Side-chain replacements in a minibinder against ribosomal protein bL9

The target is the large ribosomal subunit protein bL9 from Moorella thermoacetica.

Target sequence: MKVILTADVAKLGNRGTLVEVSEGYARNYLLPRGLAVEATAGRLKELDLEKKRREKKENQELENARRQAARLDGAVVKITTRAGETGKLFGSVTNKEIAEAIKNTFQISLDRRKIDLKEPIKALGSYEVTLKLHPTVQAHLRVQVVAEGS

Starting binder sequence: SPEIDAVARFVRAAFESGDPALQAEAEQRFLELAAEYQEAGDEALQNELIERYLEAEREGLRRHRRRRHQ

Predicted starting complex, target first:
Amino acid sequence: MKVILTADVAKLGNRGTLVEVSEGYARNYLLPRGLAVEATAGRLKELDLEKKRREKKENQELENARRQAARLDGAVVKITTRAGETGKLFGSVTNKEIAEAIKNTFQISLDRRKIDLKEPIKALGSYEVTLKLHPTVQAHLRVQVVAEGS
Amino acid sequence: SPEIDAVARFVRAAFESGDPALQAEAEQRFLELAAEYQEAGDEALQNELIERYLEAEREGLRRHRRRRHQ
């Protein structure tokens, strides 16, 4: 007999899960105690539709991240900024500046939190930055910090 | 079944005591054994366990009320 739990039941499952149990267990304990409800055909169809919608959304998010990675992985962005005679920046380059460079170069609006930069960049040079586009999708971007007038 | 007998005795004592912690432990022991029978497909034993649990719960509660009125 298939039932949907209306509370957490030890060793059986959490609230809201579909489980298959013996008829005696459902009829003599779970149903009378209000710990489960019978999984009717309509209720099962509704659960299947909700699962399919969730899977479709997750797949769309993953594919979007993969498309962004295909454009950004191994790419180069250039940031022009002011620097002293030693190559030390007057300020710094942070996730904000990198996100702006990505938007200007690729027309991709990327959340700054997806840019893995451990410390602000304080000198001219070439830096590899990891973009965490999705839990299973990463891209490696090369950031070139150059002096104004170069 | 020795396992069912042990659970039933504990359940009766737990509900007779009126102690919510012992009652929660009694239910936990019941749920664990019921899950074992469910996984093994032992429906006859599971039905006996459920019947014995419900009987022990009622008897324990009856004994608890009797003690409070004495």
């Amino acid at each position: 007999m298939k039932v949907i739990l209306t509370a957490d039941v030890a060793k059986l499952g959490n609230r809201g899960t579909l489980v298959e149990v013996s008829e005696g267990y459902a009829r003599n304990y779970l149903l009378p105690r209000g710990l489960a409800v019978e999984a009717t055909a309509g209720r099962l169809k509704e659960l299947d539709l909700e699962k399919k919608r969730r899977e479709k959304k997750e797949n769309q998010e993953l594919e979007n991240a993969r498309r962004q990675a295909a454009r950004l992985d191994g790419a180069v962005v250039k940031i022009t900024t002011r620097a002293g005679e030693t190559g030390k920046l007057f300020g710094s380059v942070t996730n904000k500046e990198i996100a702006e460079a990505i938007k200007n170069t690729f027309q991709i609006s990327l959340d700054r939190r997806k840019i893995d930069l451990k410390e602000p960049i304080k000198a001219l040079g070439s830096y590899e930055v990891t973009l965490k586009l999705h839990p299973t999708v990463q891209a490696h971007l090369r950031v070139q910090v150059v002096a104004e007038g170069s | 079944s020795p396992e069912i007998d042990a659970v039933a005795r504990f359940v009766r004592a737990a509900f007779e005591s009126g102690d919510p912690a012992l009652q929660a432990e009694a239910e936990q022991r019941f749920l664990e054994l019921a899950a074992e029978y469910q996984e093994a497909g032992d429906e006859a034993l599971q039905n006996e366990l459920i019947e014995r649990y419900l009987e022990a719960e009622r008897e324990g509660l009856r004994r608890h009320r009797r003690r409070r009125h004495q």

Every structure and outcome here is a computed prediction about the interface, not a laboratory measurement.

The first design puts isoleucine in place of Ala35, which lies in the binder's second helix and rests against the target's Lys11. With this replacement, predicted binding comes out far weaker than for the starting binder, which remains the baseline. The variant has no reliable docked position, so its contacts cannot be read. A bulky, branched side chain probably does not fit this close to the target.

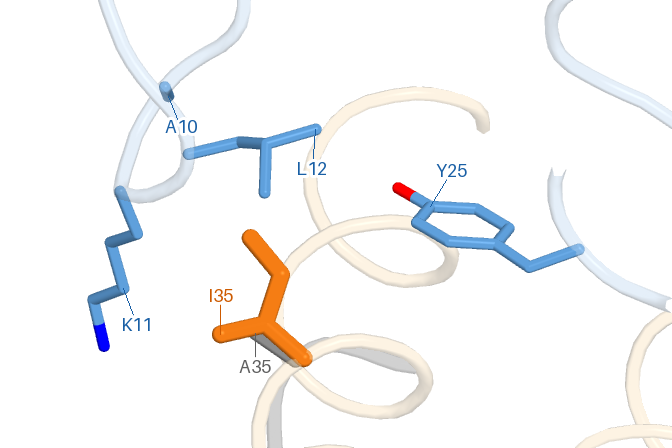
Isoleucine in place of Ala35 near target Ala10, Lys11, Leu12 and Tyr25, with the old side chain gray, the new one orange and target residues blue. The close-ups each come from a single predicted structure, whose polar contacts are dashed; the text counts only contacts that most of the models share.

The next design has glycine in place of the neighboring Ala34, whose methyl group lies against the target's Tyr25. For this variant, the predicted strength of binding shrinks sharply, and no dependable complex emerges. Glycine removes a nonpolar contact with the ring and also makes a helix more flexible, and either effect could account for the loss.

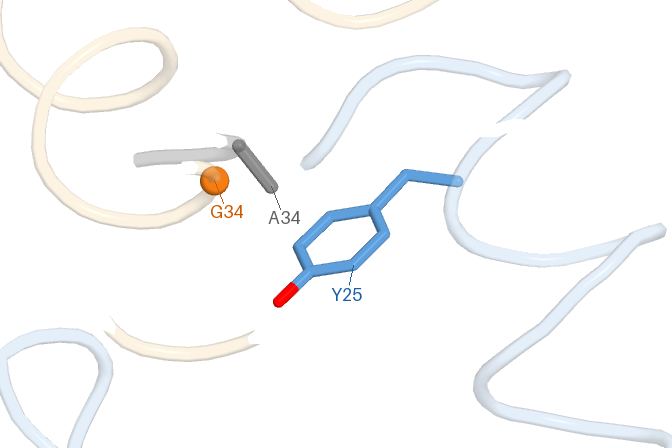
Glycine in place of Ala34, beside target Tyr25.

In the binder's third helix, Asn47 only grazes the target's Gly24 and Tyr25. If tyrosine takes its place, binding is likely to be poorer than for the baseline. The binder's placement becomes uncertain. A light contact need not mean spare room, and the large ring may crowd the target helix.

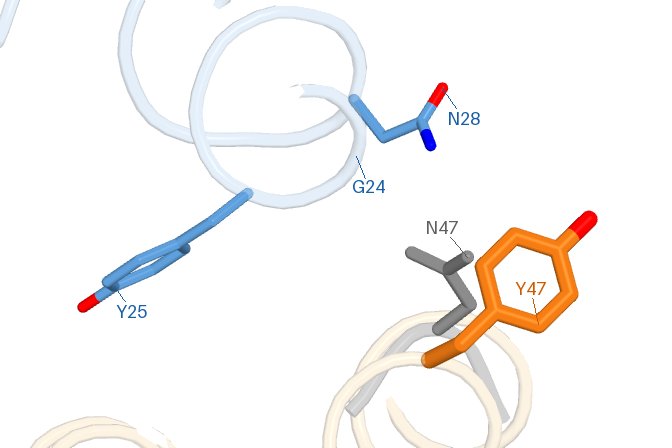
Tyrosine in place of Asn47, near target Gly24, Tyr25 and Asn28.

Glutamate in place of Tyr53 changes a third-helix residue that leans on the target's Tyr29. What this does is reduce predicted binding. Glu53 forms a salt bridge with the target's Arg33, but the contact between the two rings is gone, as is the hydrogen bond from binder Glu27 to Tyr29. The new charge pair apparently cannot repay what is lost around that tyrosine.

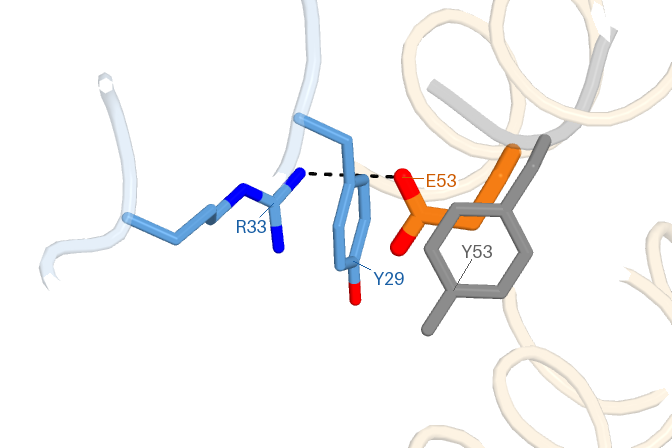
Glutamate in place of Tyr53, with target Tyr29 and Arg33.

Binder Phe30 meets the same target Tyr29 from the second helix. With alanine in its place, modelled binding comes out far weaker than for the baseline, and the chains have no trustworthy arrangement together. A methyl group cannot fill the space of a phenyl ring, so the replacement probably leaves a hollow in the nonpolar center of the interface.

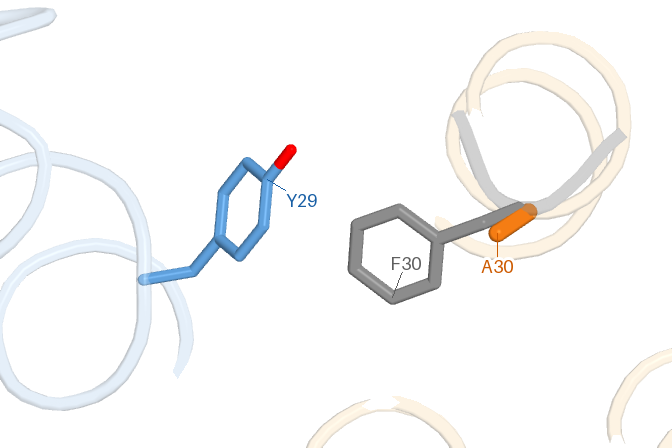
Alanine in place of Phe30 beside target Tyr29, with the variant laid onto the baseline's pose.

Alanine in place of Val11 shortens a side chain in the binder's first helix that has no consistent contact with the target. For this variant, the predicted strength of binding grows greatly, and it becomes the baseline. Ala11 also stays clear of the target, but binder Leu54 now packs against the target's Tyr29. The smaller residue may let the helices settle into a better arrangement, although the contacts alone do not establish this.

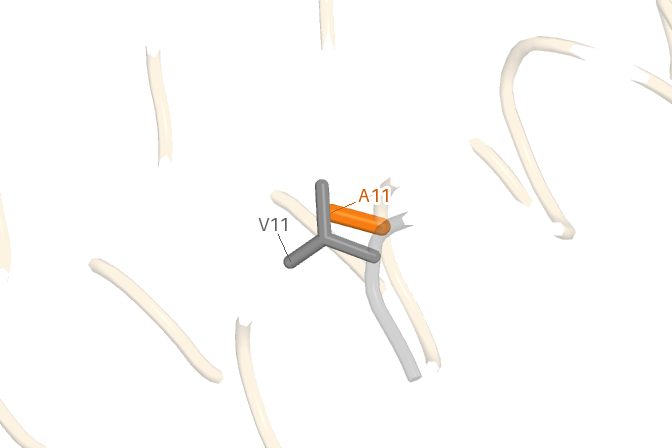
Alanine in place of Val11, with no target residue close enough to be drawn.

With Ala11 carried forward, the next design has glutamate in place of Gln46, a third-helix residue that hydrogen-bonds to the target's Ser22 and lies against its Tyr25. If this replacement is made, binding is likely to be much poorer. No convincing bound structure is obtained. Glutamate has nearly the shape of glutamine, which suggests that the trouble is chemical: it cannot donate a hydrogen bond, and its charge is costly to bury.

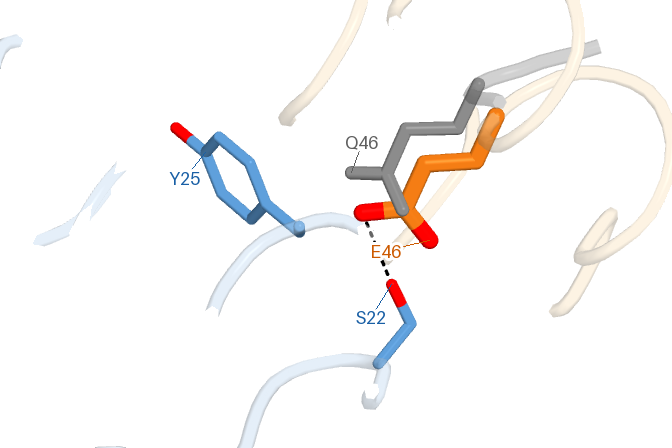
Glutamate in place of Gln46, with target Ser22 and Tyr25.

Farther along the third helix, Glu57 forms a salt bridge with the target's Arg33. What threonine in its place does is lower predicted binding. Thr57 makes no lasting contact with the target, presumably because it is too short to reach the arginine and has no charge to attract it.

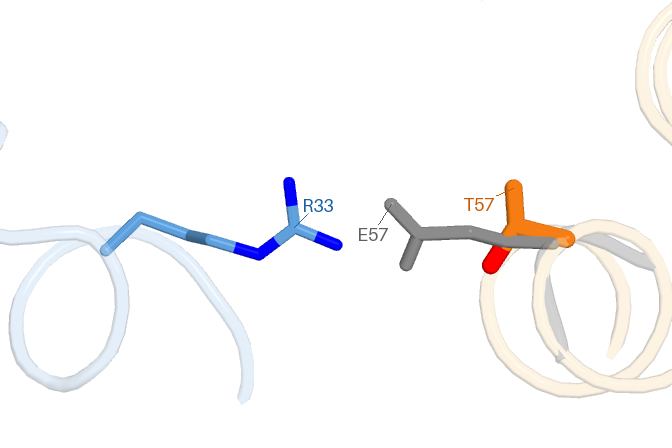
Threonine in place of Glu57, near target Arg33.

Another design puts glycine in place of Ala35, removing the methyl group that rests on the target's Lys11. With glycine here, predicted binding comes out stronger than for the baseline, and the binder carrying both Ala11 and Gly35 takes over that role. Gly35 only brushes the target's Ala10, Lys11 and Tyr25, while binder Glu39 gains a contact with Lys11. Together with the isoleucine result, this suggests that less bulk lets the second helix sit more snugly against the target loop.

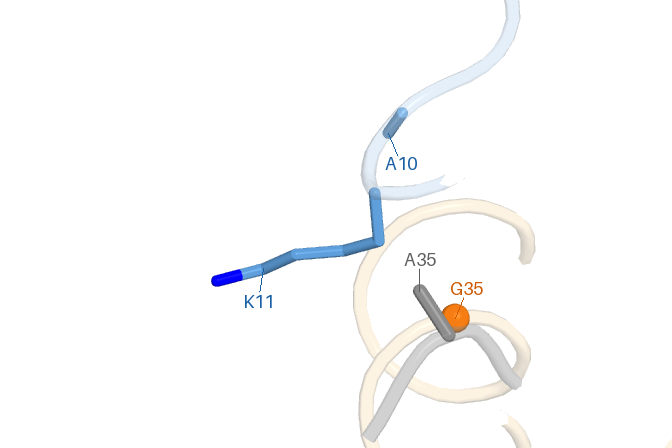
Glycine in place of Ala35, beside target Ala10 and Lys11.

Glutamine in place of Gly35 then puts a long polar side chain where the binder just skims that loop. For this variant, the computed strength of binding falls steeply. Gln35 packs against the target's Lys11 and Leu12, binder Gln38 gains a hydrogen bond to the backbone of target Glu20, and binder Ile50 meets target Asn28. However, the binder's Phe30, Glu39 and Leu54 lose their contacts with the target's Tyr25, Lys11 and Tyr29, respectively. The side chain seems to act as a wedge, shifting the binder away from more valuable packing.

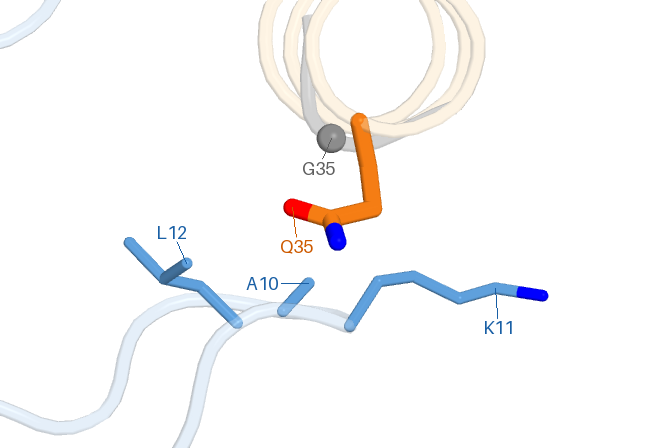
Glutamine in place of Gly35, with target Ala10, Lys11 and Leu12.

Leu31, in the second helix, is another of the binder residues that touch the target's Tyr29. If valine takes its place, binding is likely to be poorer. Val31 still reaches Tyr29 and adds a contact with the target's Ala10, but binder Tyr53 and Leu54 both lose their hold on Tyr29. The shorter, beta-branched residue probably alters how the whole cluster closes around the ring.

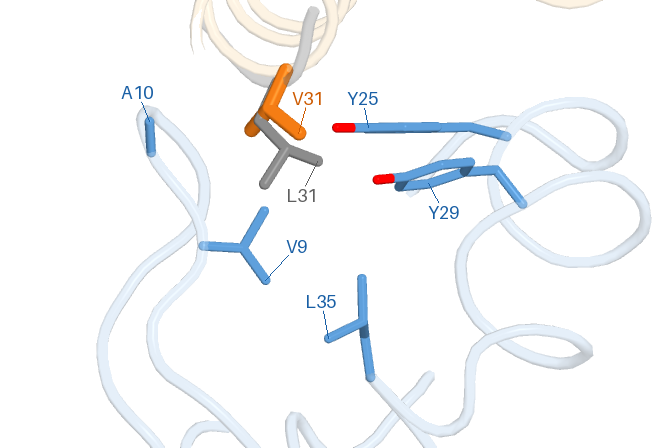
Valine in place of Leu31, among target Val9, Ala10, Tyr25, Tyr29 and Leu35.

Glutamine in place of Glu43 removes the charge from a third-helix residue that sits against the target's Ser22. What this does is leave predicted binding essentially as it was, and the baseline keeps Glu43. Gln43 touches Ser22 in the same way, so charge appears to matter little here, in contrast to binder position 46.

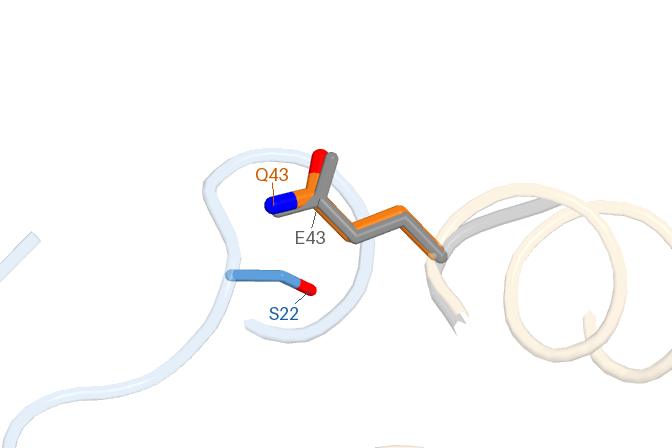
Glutamine in place of Glu43, beside target Ser22.

Glu27, in the binder's second helix, hydrogen-bonds to the target's Tyr29. With histidine in its place, modelled binding comes out weaker than for the baseline. His27 keeps a hydrogen bond to the same residue, so the contacts do not explain the drop. A charged carboxylate may simply be a better partner for the tyrosine hydroxyl than an imidazole ring.

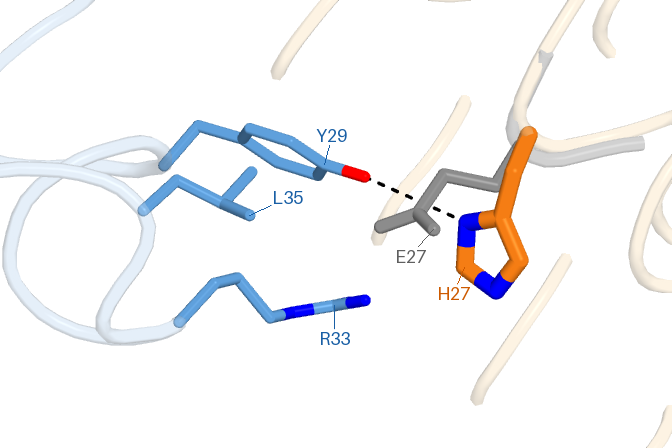
Histidine in place of Glu27, with target Tyr29, Arg33 and Leu35.

Tyrosine in place of Gln46 substitutes a ring for the amide that bonds to the target's Ser22 and lies on its Tyr25. For this variant, the predicted strength of binding shrinks greatly, and the binder cannot be placed with confidence. The ring is probably too large and rigid for the site. Taken with the glutamate result, this suggests that both size and hydrogen-bonding chemistry matter at this position.

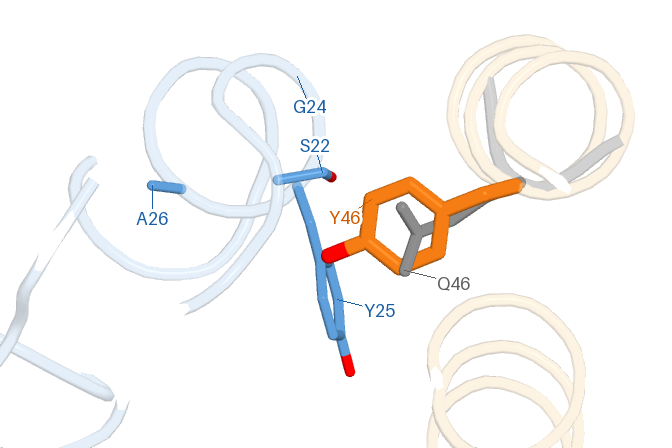
Tyrosine in place of Gln46 near target Ser22, Gly24, Tyr25 and Ala26, with the variant laid onto the baseline's pose.

Gln38, in the second helix, touches the target's Val21 and hydrogen-bonds to the backbone of its Ser22. If methionine takes its place, binding is likely to be poorer. Met38 lies against the target's Val21, Ser22 and Tyr25 but makes no hydrogen bond. The wider packing apparently does not compensate for depriving a backbone group of its polar partner.

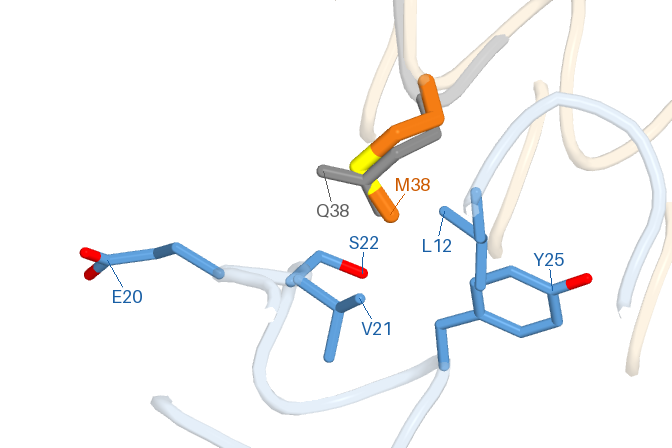
Methionine in place of Gln38, with target Leu12, Glu20, Val21, Ser22 and Tyr25.

Serine in place of Ala34 adds a hydroxyl to the small side chain facing the target's Tyr25. The effect is to reduce predicted binding. Ser34 still touches Tyr25, so no lost contact accounts for the change, but the hydroxyl may be giving up water without gaining a partner. Both this result and the one for glycine fit a need for a small, nonpolar residue that favors a helix.

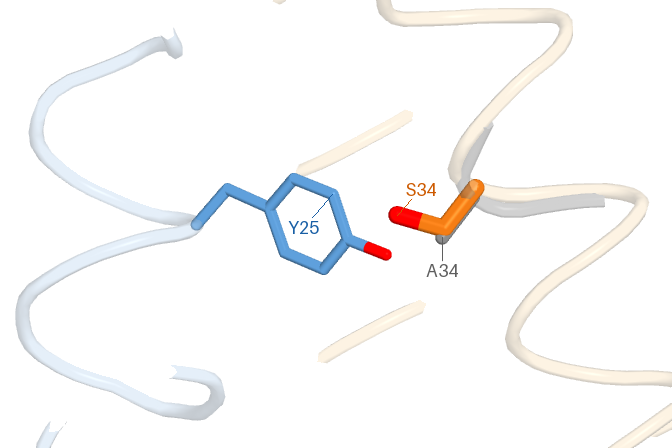
Serine in place of Ala34, beside target Tyr25.

Leu61, in the binder's third helix, has no persistent contact with the target. With arginine in its place, predicted binding comes out about equal to that of the baseline, which is retained. Arg61 does not engage the target either, which probably explains why so large a chemical change is tolerated.

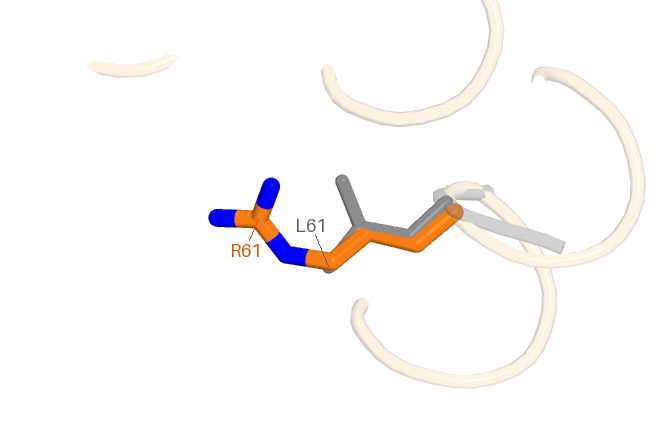
Arginine in place of Leu61, with no target residue close enough to be drawn.

Glutamate in place of Ala21 adds a charge in the binder's second helix, at a position with no regular target contact. For this variant, the predicted strength of binding persists, and the baseline is unchanged. Glu21 likewise finds no partner on the target and presumably faces solvent.

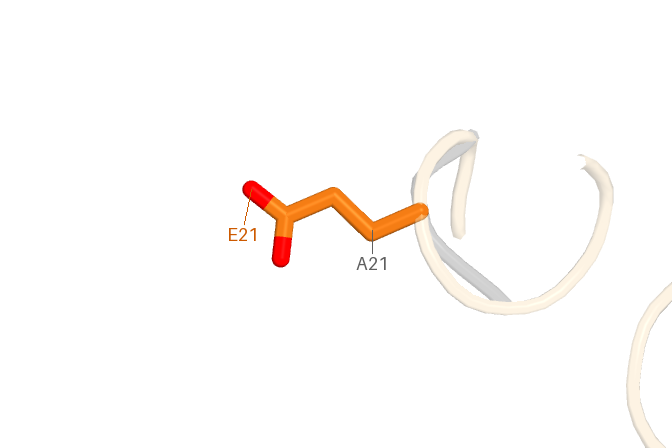
Glutamate in place of Ala21, with no target residue near enough to appear.

Glu36, also in the second helix, makes only glancing contact with the target's Lys11. If serine takes its place, binding is likely to be comparable, and the replacement is not carried forward. Ser36 does form a hydrogen bond to Lys11, but such a bond at the rim of an interface competes with water and may add little.

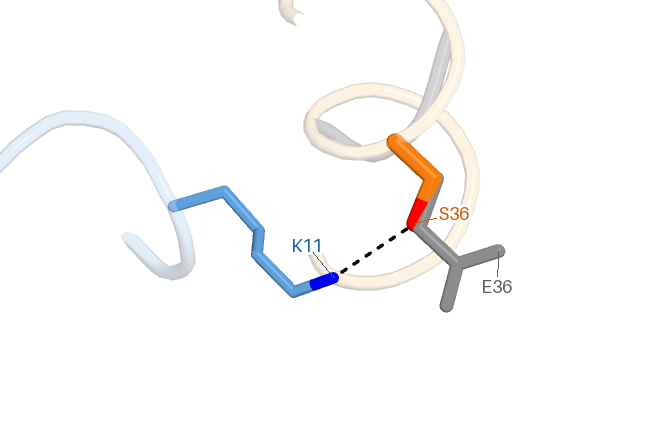
Serine in place of Glu36, beside target Lys11.

The best design overall has alanine in place of Val11 and glycine in place of Ala35. It is predicted to bind far better than the starting binder, and its interface is modelled with confidence.

Final binder sequence: SPEIDAVARFARAAFESGDPALQAEAEQRFLELAGEYQEAGDEALQNELIERYLEAEREGLRRHRRRRHQ

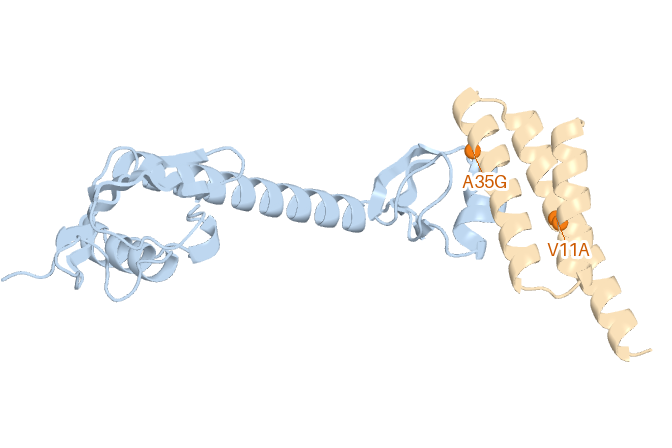
The whole final complex, with the target pale blue, the binder pale orange and the replacements at binder positions 11 and 35 as orange spheres.

The predictions favor a binder whose second and third helices enclose two tyrosines on a target helix, Tyr25 and Tyr29. Around Tyr29, the binder supplies large aromatic and aliphatic side chains at Phe30, Leu31, Tyr53 and Leu54, with a hydrogen-bonding carboxylate at Glu27. Against Tyr25 it sets Phe30, Ile50, Gln46 and the small methyl group of Ala34. Polar contacts flank this core: the neutral amides of Gln38 and Gln46 bond to the target's Ser22, and the acidic Glu57 pairs with the target's Arg33.

Small residues are favored at two further binder positions, glycine at 35, facing the target's Lys11 loop, and alanine at 11, which seems to act indirectly. Binder positions 21, 36, 43 and 61 each tolerate the one replacement tried. The predictions argue against adding bulk at 35, 46 or 47, placing an acid at 46, using glycine or serine at 34, and trimming the side chains around the target's Tyr29. They also disfavor giving up an established hydrogen bond or ring contact for a new interaction, as at binder positions 38 and 53.